Side-chain changes in a minibinder against VirK

A surface built largely from β-strands poses a mixed chemical problem when it carries both nonpolar and charged side chains: a binder has to cover the former without leaving the latter buried and unpaired. The site examined here, on the VirK protein of Enterobacterales, was such a surface, with loops at its margins. All structures and outcomes below came from a structure prediction model rather than from measurement, and real binding may differ.

Target sequence: MFFAKRFFKENRMSSFFGMKKVVFTALLCSLSHYSFAYPLNTLSDVKRELDKGERLNLTIDLTQCANPDTGATGTMKGGLVINAYLIRPDGSLAFADTRQTVTNENKPVAQILRYRSKDEYTITFSMRLFSLPDWQPTGNAAQYDCTINKAIKFYSHD

Starting binder sequence: SLLEEEKEKLIDKIIDRVMKNLRKFDGVKDEDEMKFFRKRLSPQIREHLRQQTKEELIEILAQ

Folding the sequences together gives this model.
Amino acid sequence: MFFAKRFFKENRMSSFFGMKKVVFTALLCSLSHYSFAYPLNTLSDVKRELDKGERLNLTIDLTQCANPDTGATGTMKGGLVINAYLIRPDGSLAFADTRQTVTNENKPVAQILRYRSKDEYTITFSMRLFSLPDWQPTGNAAQYDCTINKAIKFYSHD
Amino acid sequence: SLLEEEKEKLIDKIIDRVMKNLRKFDGVKDEDEMKFFRKRLSPQIREHLRQQTKEELIEILAQ
């Protein structure tokens, strides 16, 4: 405490202030290179960030979602970057993804994943499988309601 | 080429079938949403189907 007081009393004050300016400037430049992920709480927050041109990441955990008809949970956990989306006239959000994988029986399939907002706090996730190479529907369709910032989380970077 | 054009027409028909299945599954009434999904998904479906021969594409459509 006494040492810091005397440190400020001398011409070191201007030298210390100049050194703090340089360190502060360098620290700010360093911090500007870090990327932060911001969790978004509502559909309105998600839409606001998308409207700014921000690239959003999402994570989804179907064990925390529920089929709206049966209450059953799913088992998939995953994520994606939203590259393209639609805001419908009613303000609802839609986007999609597709993946190619194999079933447990080593059969090649494509997954078509669709995300549609249901309300301010809920995204409906649906999945449809297509056999490859013929692109015929296969297996059961799956649909789940997922709460934003719980089962499905949206993150803004920078 | 004429062969490439013929293959692309077959691929278009398969993509149409995929989109009809998606519409049927979701009961989607929103044409703008379906147009968006077609635009979003068609390039990936087409890239996969381009790996097939014309004869394989004909067989796929016959199913």
């Amino acid at each position: 405490m006494f040492f810091a007081k005397r440190f400020f009393k001398e011409n070191r004050m201007s030298s210390f202030f100049g050194m703090k300016k340089v360190v502060f400037t360098a620290l700010l430049c360093s911090l500007s290179h870090y990327s932060f992920a911001y969790p978004l709480n509502t559909l309105s927050d998600v839409k606001r960030e998308l409207d700014k041109g921000e690239r959003l990441n999402l994570t989804i955990d179907l064990t925390q979602c529920a089929n709206p008809d049966t209450g059953a949970t799913g088992t998939m956990k995953g994520g994606l970057v939203i590259n393209a989306y639609l805001i419908r006239p009613d303000g609802s959000l839609a986007f999609a993804d597709t993946r190619q994988t194999v079933t447990n029986e080593n059969k090649p399939v494509a997954q078509i994943l669709r995300y549609r907002s249901k309300d301010e706090y809920t995204i409906t996730f649906s999945m449809r499988l297509f056999s490859l190479p013929d692109w015929q529907p296969t297996g059961n369709a799956a649909q789940y309601d997922c709460t934003i910032n719980k089962a499905i989380k949206f993150y803004s970077h920078d | 080429s004429l062969l490439e054009e013929e293959k692309e027409k077959l691929i278009d028909k398969i993509i149409d079938r995929v989109m009809k299945n998606l519409r049927k599954f979701d009961g989607v009434k929103d044409e703008d949403e379906m147009k968006f999904f077609r635009k979003r998904l068609s390039p990936q479906i087409r890239e996969h189907l381009r790996q097939q021969t014309k004869e394989e594409l004909i067989e796929i459509l016959a199913q």

The 63-residue binder had three helices and met the target mainly through the first two. Each variant was made from, and compared with, the best design so far, called the incumbent. All changes were in the binder, and every residue numbered above 63 belongs to the target.

The variant Q52W/I60L was predicted to destabilize the complex severely. In a binder loop, tryptophan settled against target P133, which Q52 had only grazed, while L60 in helix 3 kept the contact with target D134 and also reached P133. These added contacts did not explain the loss, and neither change could be singled out as its cause.

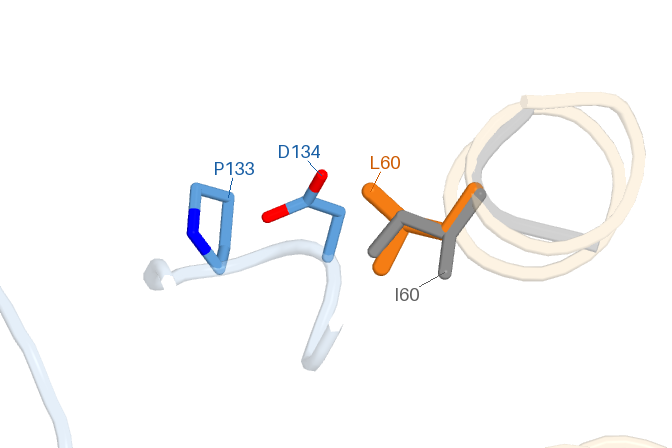
The I60L change beside target P133 and D134, with the old side chain in gray, the new one in orange and target residues in blue. Each close-up shows one of several predicted models, with close polar atoms joined by dashes; the text follows the consensus of the predictions, so the two can differ.

Strong destabilization was also predicted for R17Y/F36G. F36 in helix 2 had rested on target A84, Y85, L86 and F95, and glycine kept no stable contact there. In helix 1, Y17 exchanged the arginine's hydrogen bond to the target D134 backbone for one to Q136 and a contact with P137. Binder H48 also lost its hydrogen bond to target W135. Lost packing and glycine's poor helix propensity were plausible causes, although the share of R17Y was unknown.

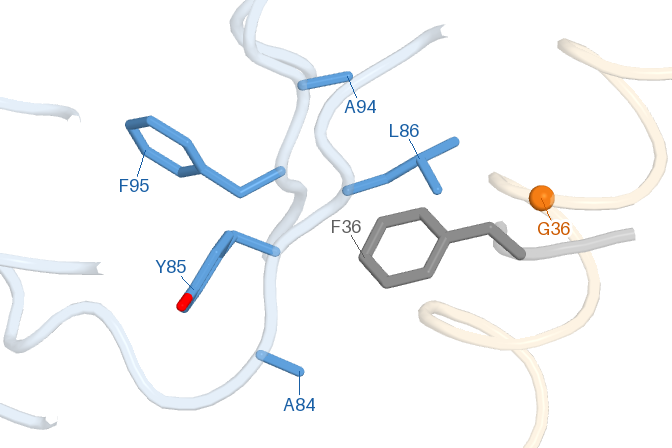
The F36G change with target A84, Y85, L86, A94 and F95.

Q52L alone left the predicted stability about the same, and the starting design remained the incumbent. Leucine made fuller contact with target P133 than glutamine had. Elsewhere, binder N21 gained a hydrogen bond to target R128, and binder R17 lost its bond to the D134 backbone. Covering this loop proline more closely appeared to offer little.

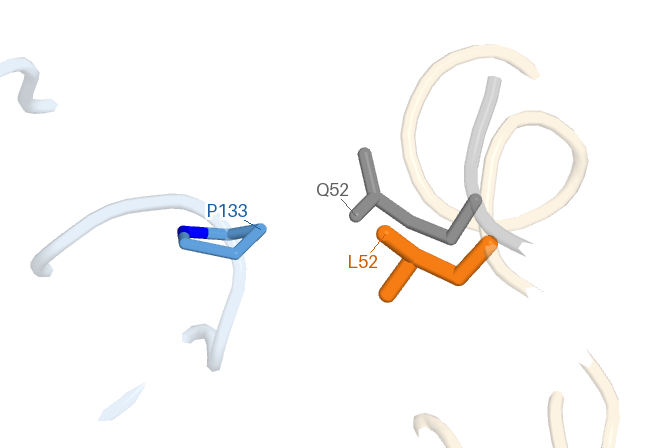
The Q52L change next to target P133.

Together, L22T/F36V were predicted to destabilize the complex. L22 in helix 1 had lain against target I112, R128 and F130, whereas the smaller, more polar threonine only brushed I112 and F130. V36 still reached target A84, Y85 and L86 but no longer F95. Both changes reduced nonpolar surface and put β-branched residues into helices, so either could have contributed.

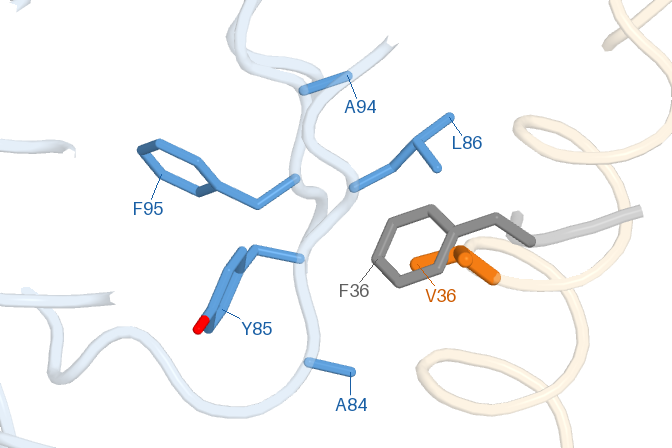
The F36V change with target A84, Y85, L86, A94 and F95.

With F25Y/I45M, the complex was predicted to be about as stable as before. Y25 in helix 1 stayed against target R128 but lost the phenylalanine's contact with A141. In helix 2, M45 lay against target W135 as isoleucine had, and binder I14 also came into contact with that ring. A flexible nonpolar chain thus seemed an adequate substitute at position 45, but the pair was not kept.

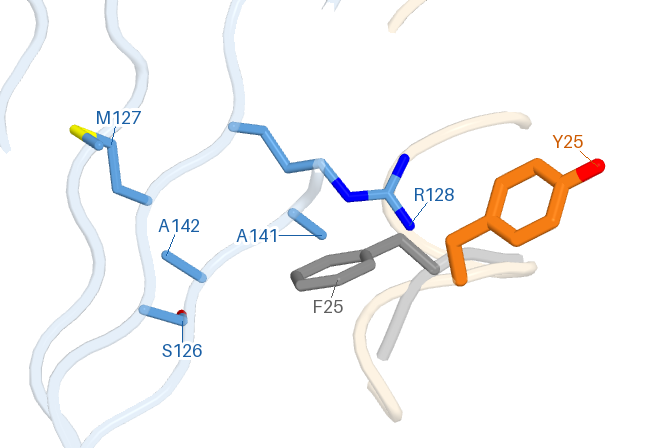
The F25Y change among target S126, M127, R128, A141 and A142.

The single change F36R was predicted to destabilize the complex. Of the target patch formed by A84, Y85, L86 and F95, arginine touched only L86. The salt bridge from binder E33 to target R116 and the hydrogen bond from binder R17 to D134 also disappeared. A charged, flexible side chain was probably a poor match for this largely nonpolar patch.

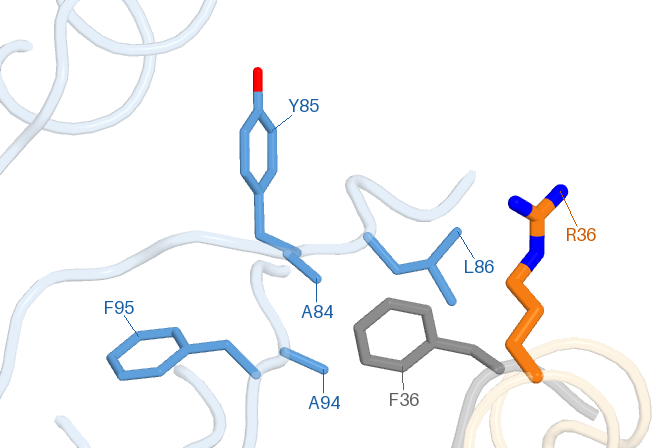
The F36R change with target A84, Y85, L86, A94 and F95.

For L22P/E33P, the prediction was a large destabilization. The binder could not be placed reliably, so no new contacts could be read. In the incumbent, L22 covered target I112, R128 and F130, and E33 in helix 2 formed salt bridges with target R88 and R116. Proline lacks the backbone amide hydrogen that a helix uses, and one in each interface helix may have distorted the binding face, besides removing those side chains.

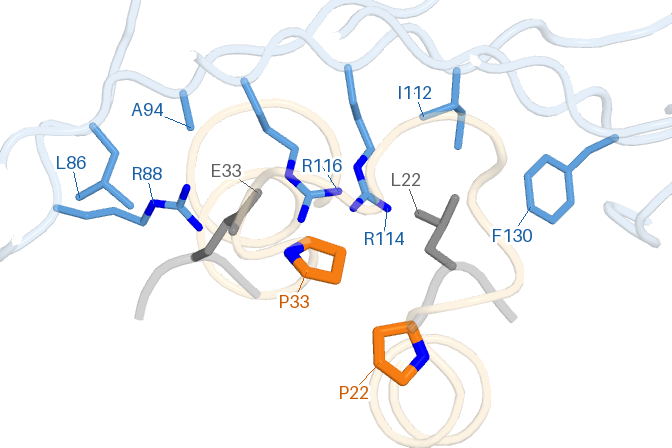
The L22P and E33P changes, laid onto the incumbent's pose, with target L86, R88, A94, I112, R114, R116 and F130.

I45Y on its own was predicted to destabilize the complex greatly. Isoleucine had sat against target W135, and with tyrosine no dependable binding arrangement emerged. Since methionine had been tolerated here alongside F25Y, the likely difficulty was the rigid bulk of the ring, or its hydroxyl, in a space suited to an aliphatic chain.

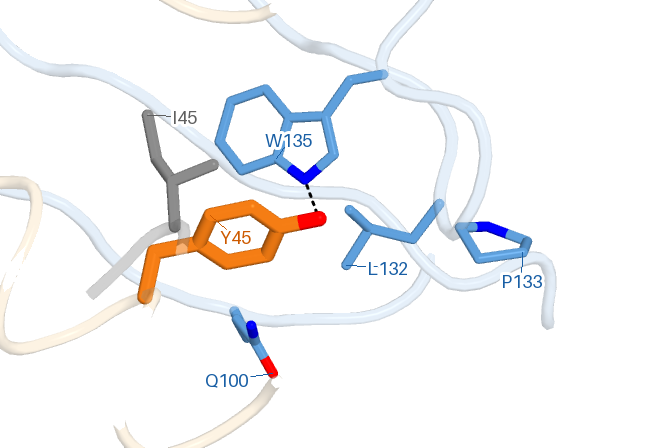
The I45Y change with target Q100, L132, P133 and W135.

L22Y/Q44H made no clear difference to predicted stability. Y22 retained target I112 but not the leucine's contacts with R128 and F130, while H44 in helix 2 touched target T98 as glutamine had. New interactions may have compensated, including a hydrogen bond from the binder F25 backbone to R128 and a salt bridge from binder E33 to target R114. The starting design was retained.

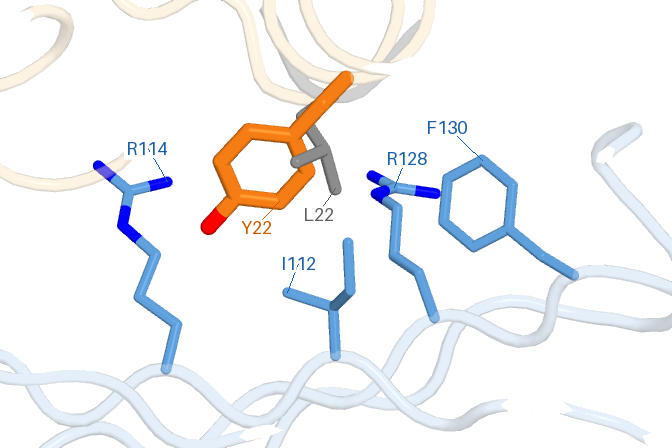
The L22Y change with target I112, R114, R128 and F130.

The variant N21E/Q44K was predicted to stabilize the complex and became the incumbent. E21 in helix 1 preserved the asparagine's contacts with target F130 and P137 and added a salt bridge to R128. K44 continued to lie against target T98, and the binder L22 backbone gained a hydrogen bond to target R114. Pairing an arginine with a carboxylate at no cost in packing was a reasonable explanation, but the two changes were not tested separately.

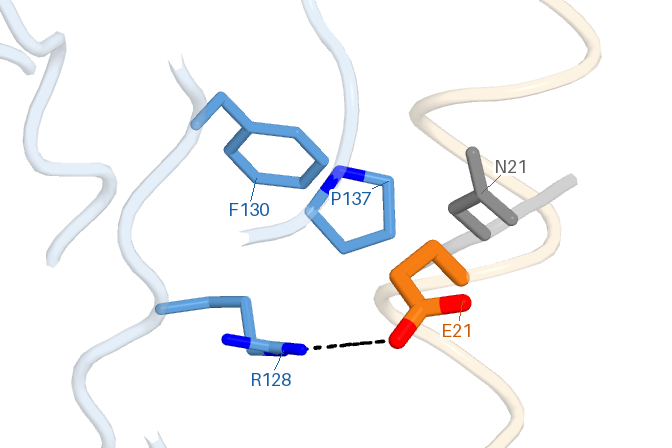
The N21E change with target R128, F130 and P137.

Against this new incumbent, D32V/F36V was predicted to be roughly neutral. D32 in helix 2 had only skimmed target L86, and neither valine held a persistent target contact. Binder D30 gained a salt bridge to target R116, E33 gained one to R114 while losing its own to R116, and R17 formed a hydrogen bond to target Q136. These shifts may have offset the missing ring. Despite the earlier results at position 36, phenylalanine was therefore not essential in every setting.

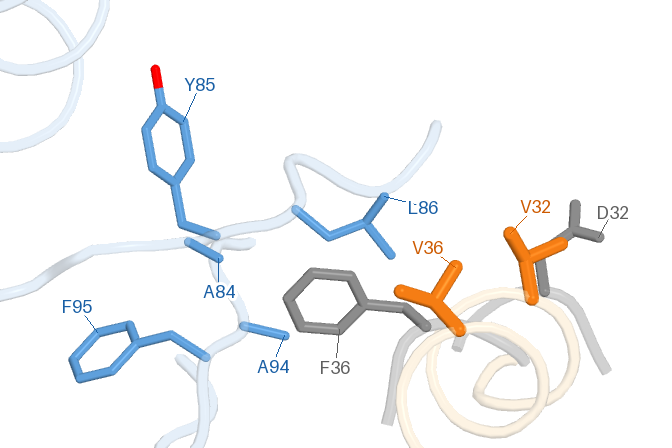
The D32V and F36V changes with target A84, Y85, L86, A94 and F95.

Predicted stability was likewise little altered by R40M/Q52L. M40 in helix 2 touched target A84 as arginine had, and L52 took over the glutamine's contact with target P133, while binder H48 lost its packing against W135. Making these peripheral positions more hydrophobic reached no new target residue, which may be why it brought no benefit.

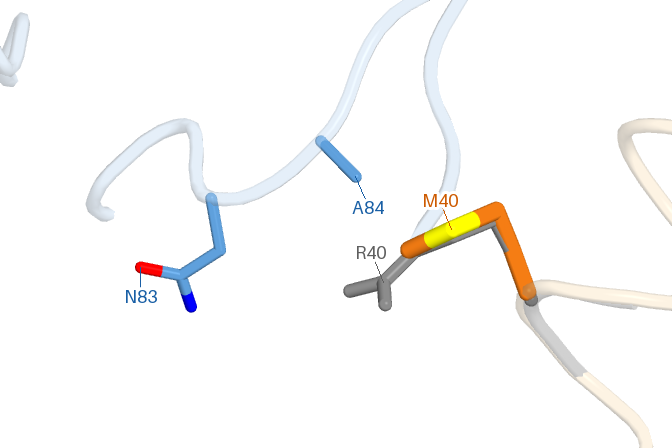
The R40M change beside target N83 and A84.

V18Y was predicted to destabilize the complex sharply. The valine, in helix 1, had nestled against the rings of target F130 and W135, and the tyrosine variant could not be docked with confidence. As at position 45, a large, polar-tipped ring probably did not fit where a compact aliphatic group had met W135.

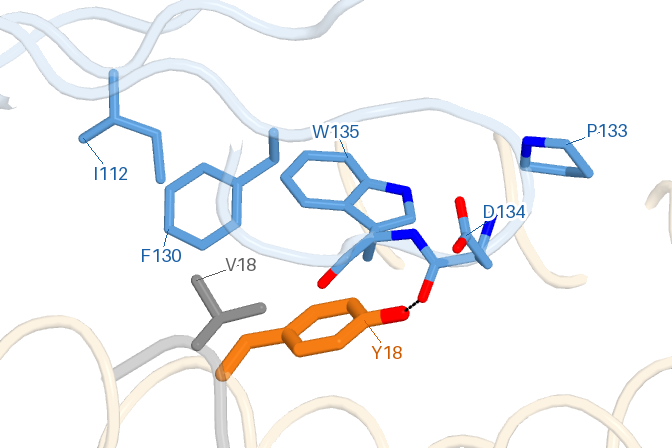
The V18Y change with target I112, F130, P133, D134 and W135.

At the binder's C-terminus, Q63K had essentially no effect on predicted stability and was not carried forward. A hydrogen bond to target Q136 gave way to a salt bridge with D134, and binder K44 gained a salt bridge to target D97. Charge pairs open to water often yield little net energy, which could account for the even result.

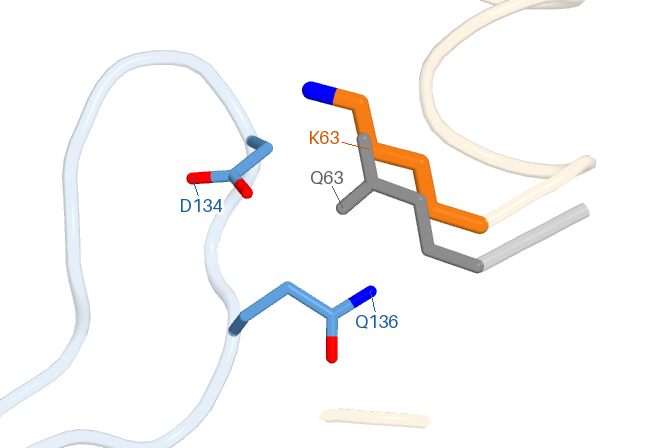
The Q63K change with target D134 and Q136.

Combining V18I/F37Y was predicted to stabilize the complex, and both changes joined N21E/Q44K in the incumbent. I18 met the same target rings as valine, F130 and W135, with one more carbon. In helix 2, Y37 kept target A96 and R114 but gave up the phenylalanine's contacts with A94, F95 and R116. Further along that helix, L41 and K44 engaged target D97, the latter through a salt bridge, and H48 reached target Q100. Isoleucine may have filled a space too tight for tyrosine, or helix 2 may have seated better, but the gain could not be assigned to either change.

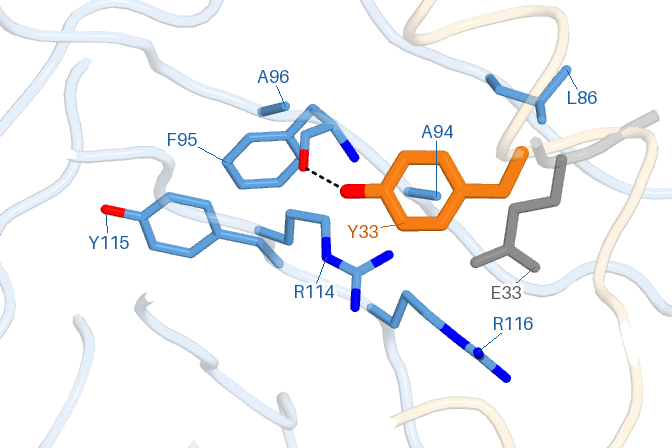
The E33Y change with target L86, A94, F95, A96, R114, Y115 and R116.

That V18I/F37Y variant had been immediately preceded by E33Y/L41K, made from the N21E/Q44K incumbent, which was predicted to destabilize the complex severely and was discarded. Y33 lay against target A94, R114 and R116 and formed a hydrogen bond to the F95 backbone, but could not replace the glutamate's salt bridges to R88 and R116. L41 had covered target A96, T98 and I112, whereas lysine kept only A96 and bonded to its backbone. Removing an acid near arginines and placing a charge on a largely nonpolar patch were both plausible costs.

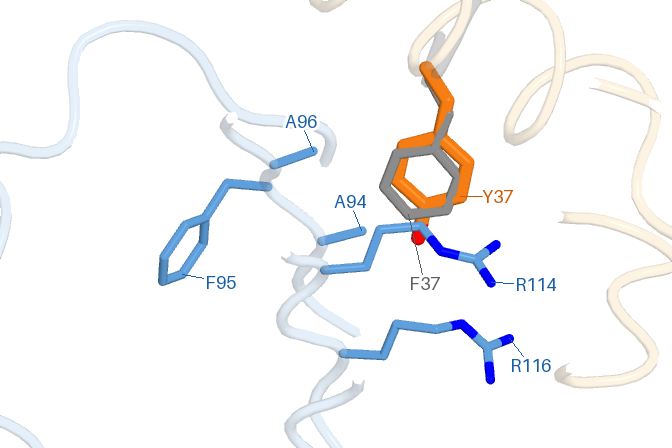
The F37Y change with target A94, F95, A96, R114 and R116.

Added to the incumbent carrying V18I/N21E/F37Y/Q44K, I14M was predicted neither to stabilize nor to destabilize the complex appreciably. I14 in helix 1 had been at the limit of contact with target W135, and methionine made only glancing contact with D134 and W135. The position seemed too peripheral for this exchange to matter, and isoleucine stayed.

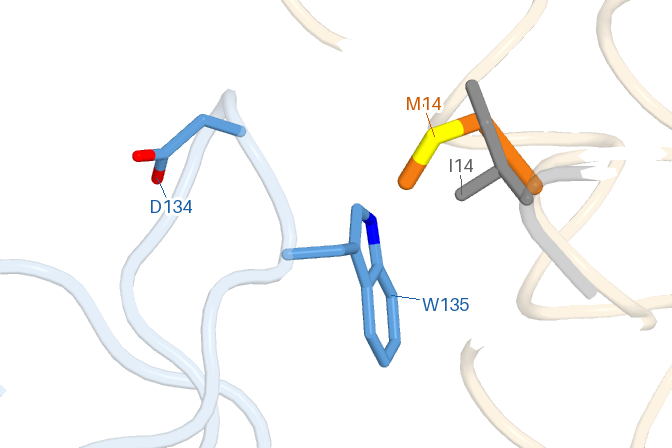
The I14M change near target D134 and W135.

D26W was predicted to stabilize the complex and was adopted. The aspartate in helix 1 had formed a salt bridge with target R114. Tryptophan still lay against R114, extended to I112 and made a hydrogen bond to S126, while binder F25 gained contact with target M127. The gain came despite the loss of that salt bridge, of another from binder D30 to target R88, and of the L22 backbone bond to R114. The broad indole ring, with its hydrogen-bond donor, apparently suited this part of the sheet better than a charge did.

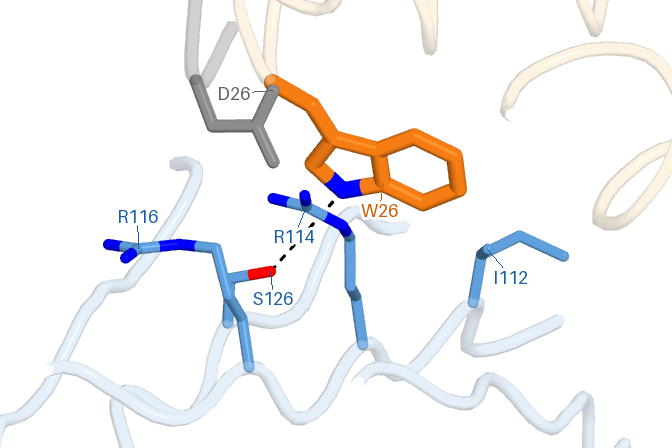
The D26W change with target I112, R114, R116 and S126.

The best design overall carried V18I/N21E/D26W/F37Y/Q44K. Its interface was modelled with confidence, and its complex was predicted to be far more stable than that of the starting design.

Final binder sequence: SLLEEEKEKLIDKIIDRIMKELRKFWGVKDEDEMKFYRKRLSPKIREHLRQQTKEELIEILAQ

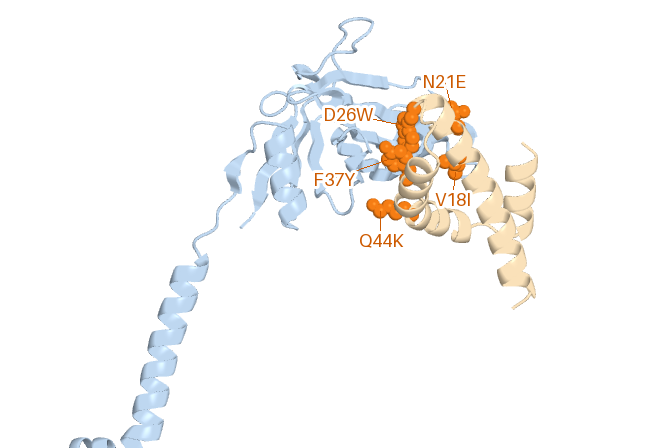
The whole final complex, with the target in pale blue, the binder in pale orange and the side chains that differ from the start as orange spheres.

Overall, the predictions favored aliphatic side chains at binder positions 18 and 45 against target W135, and nonpolar cover of the strands from L22, F25, L41 and an aromatic residue at 37. Tryptophan at 26 was the one gain traced to a single change. The favored design also placed glutamates at 21 and 33 opposite target arginines, lysine at 44 near D97 and histidine at 48 against W135. Phenylalanine suited position 36, although valine was tolerated in one combination. The predictions argued against tyrosine at 18 or 45 and arginine at 36. On the evidence of paired changes only, they also disfavored proline or glycine in the interface helices, Q52W with I60L, and loss of the acid at 33 together with a charge at 41. The other peripheral changes, at 14, 40, 52 and 63, offered no predicted advantage.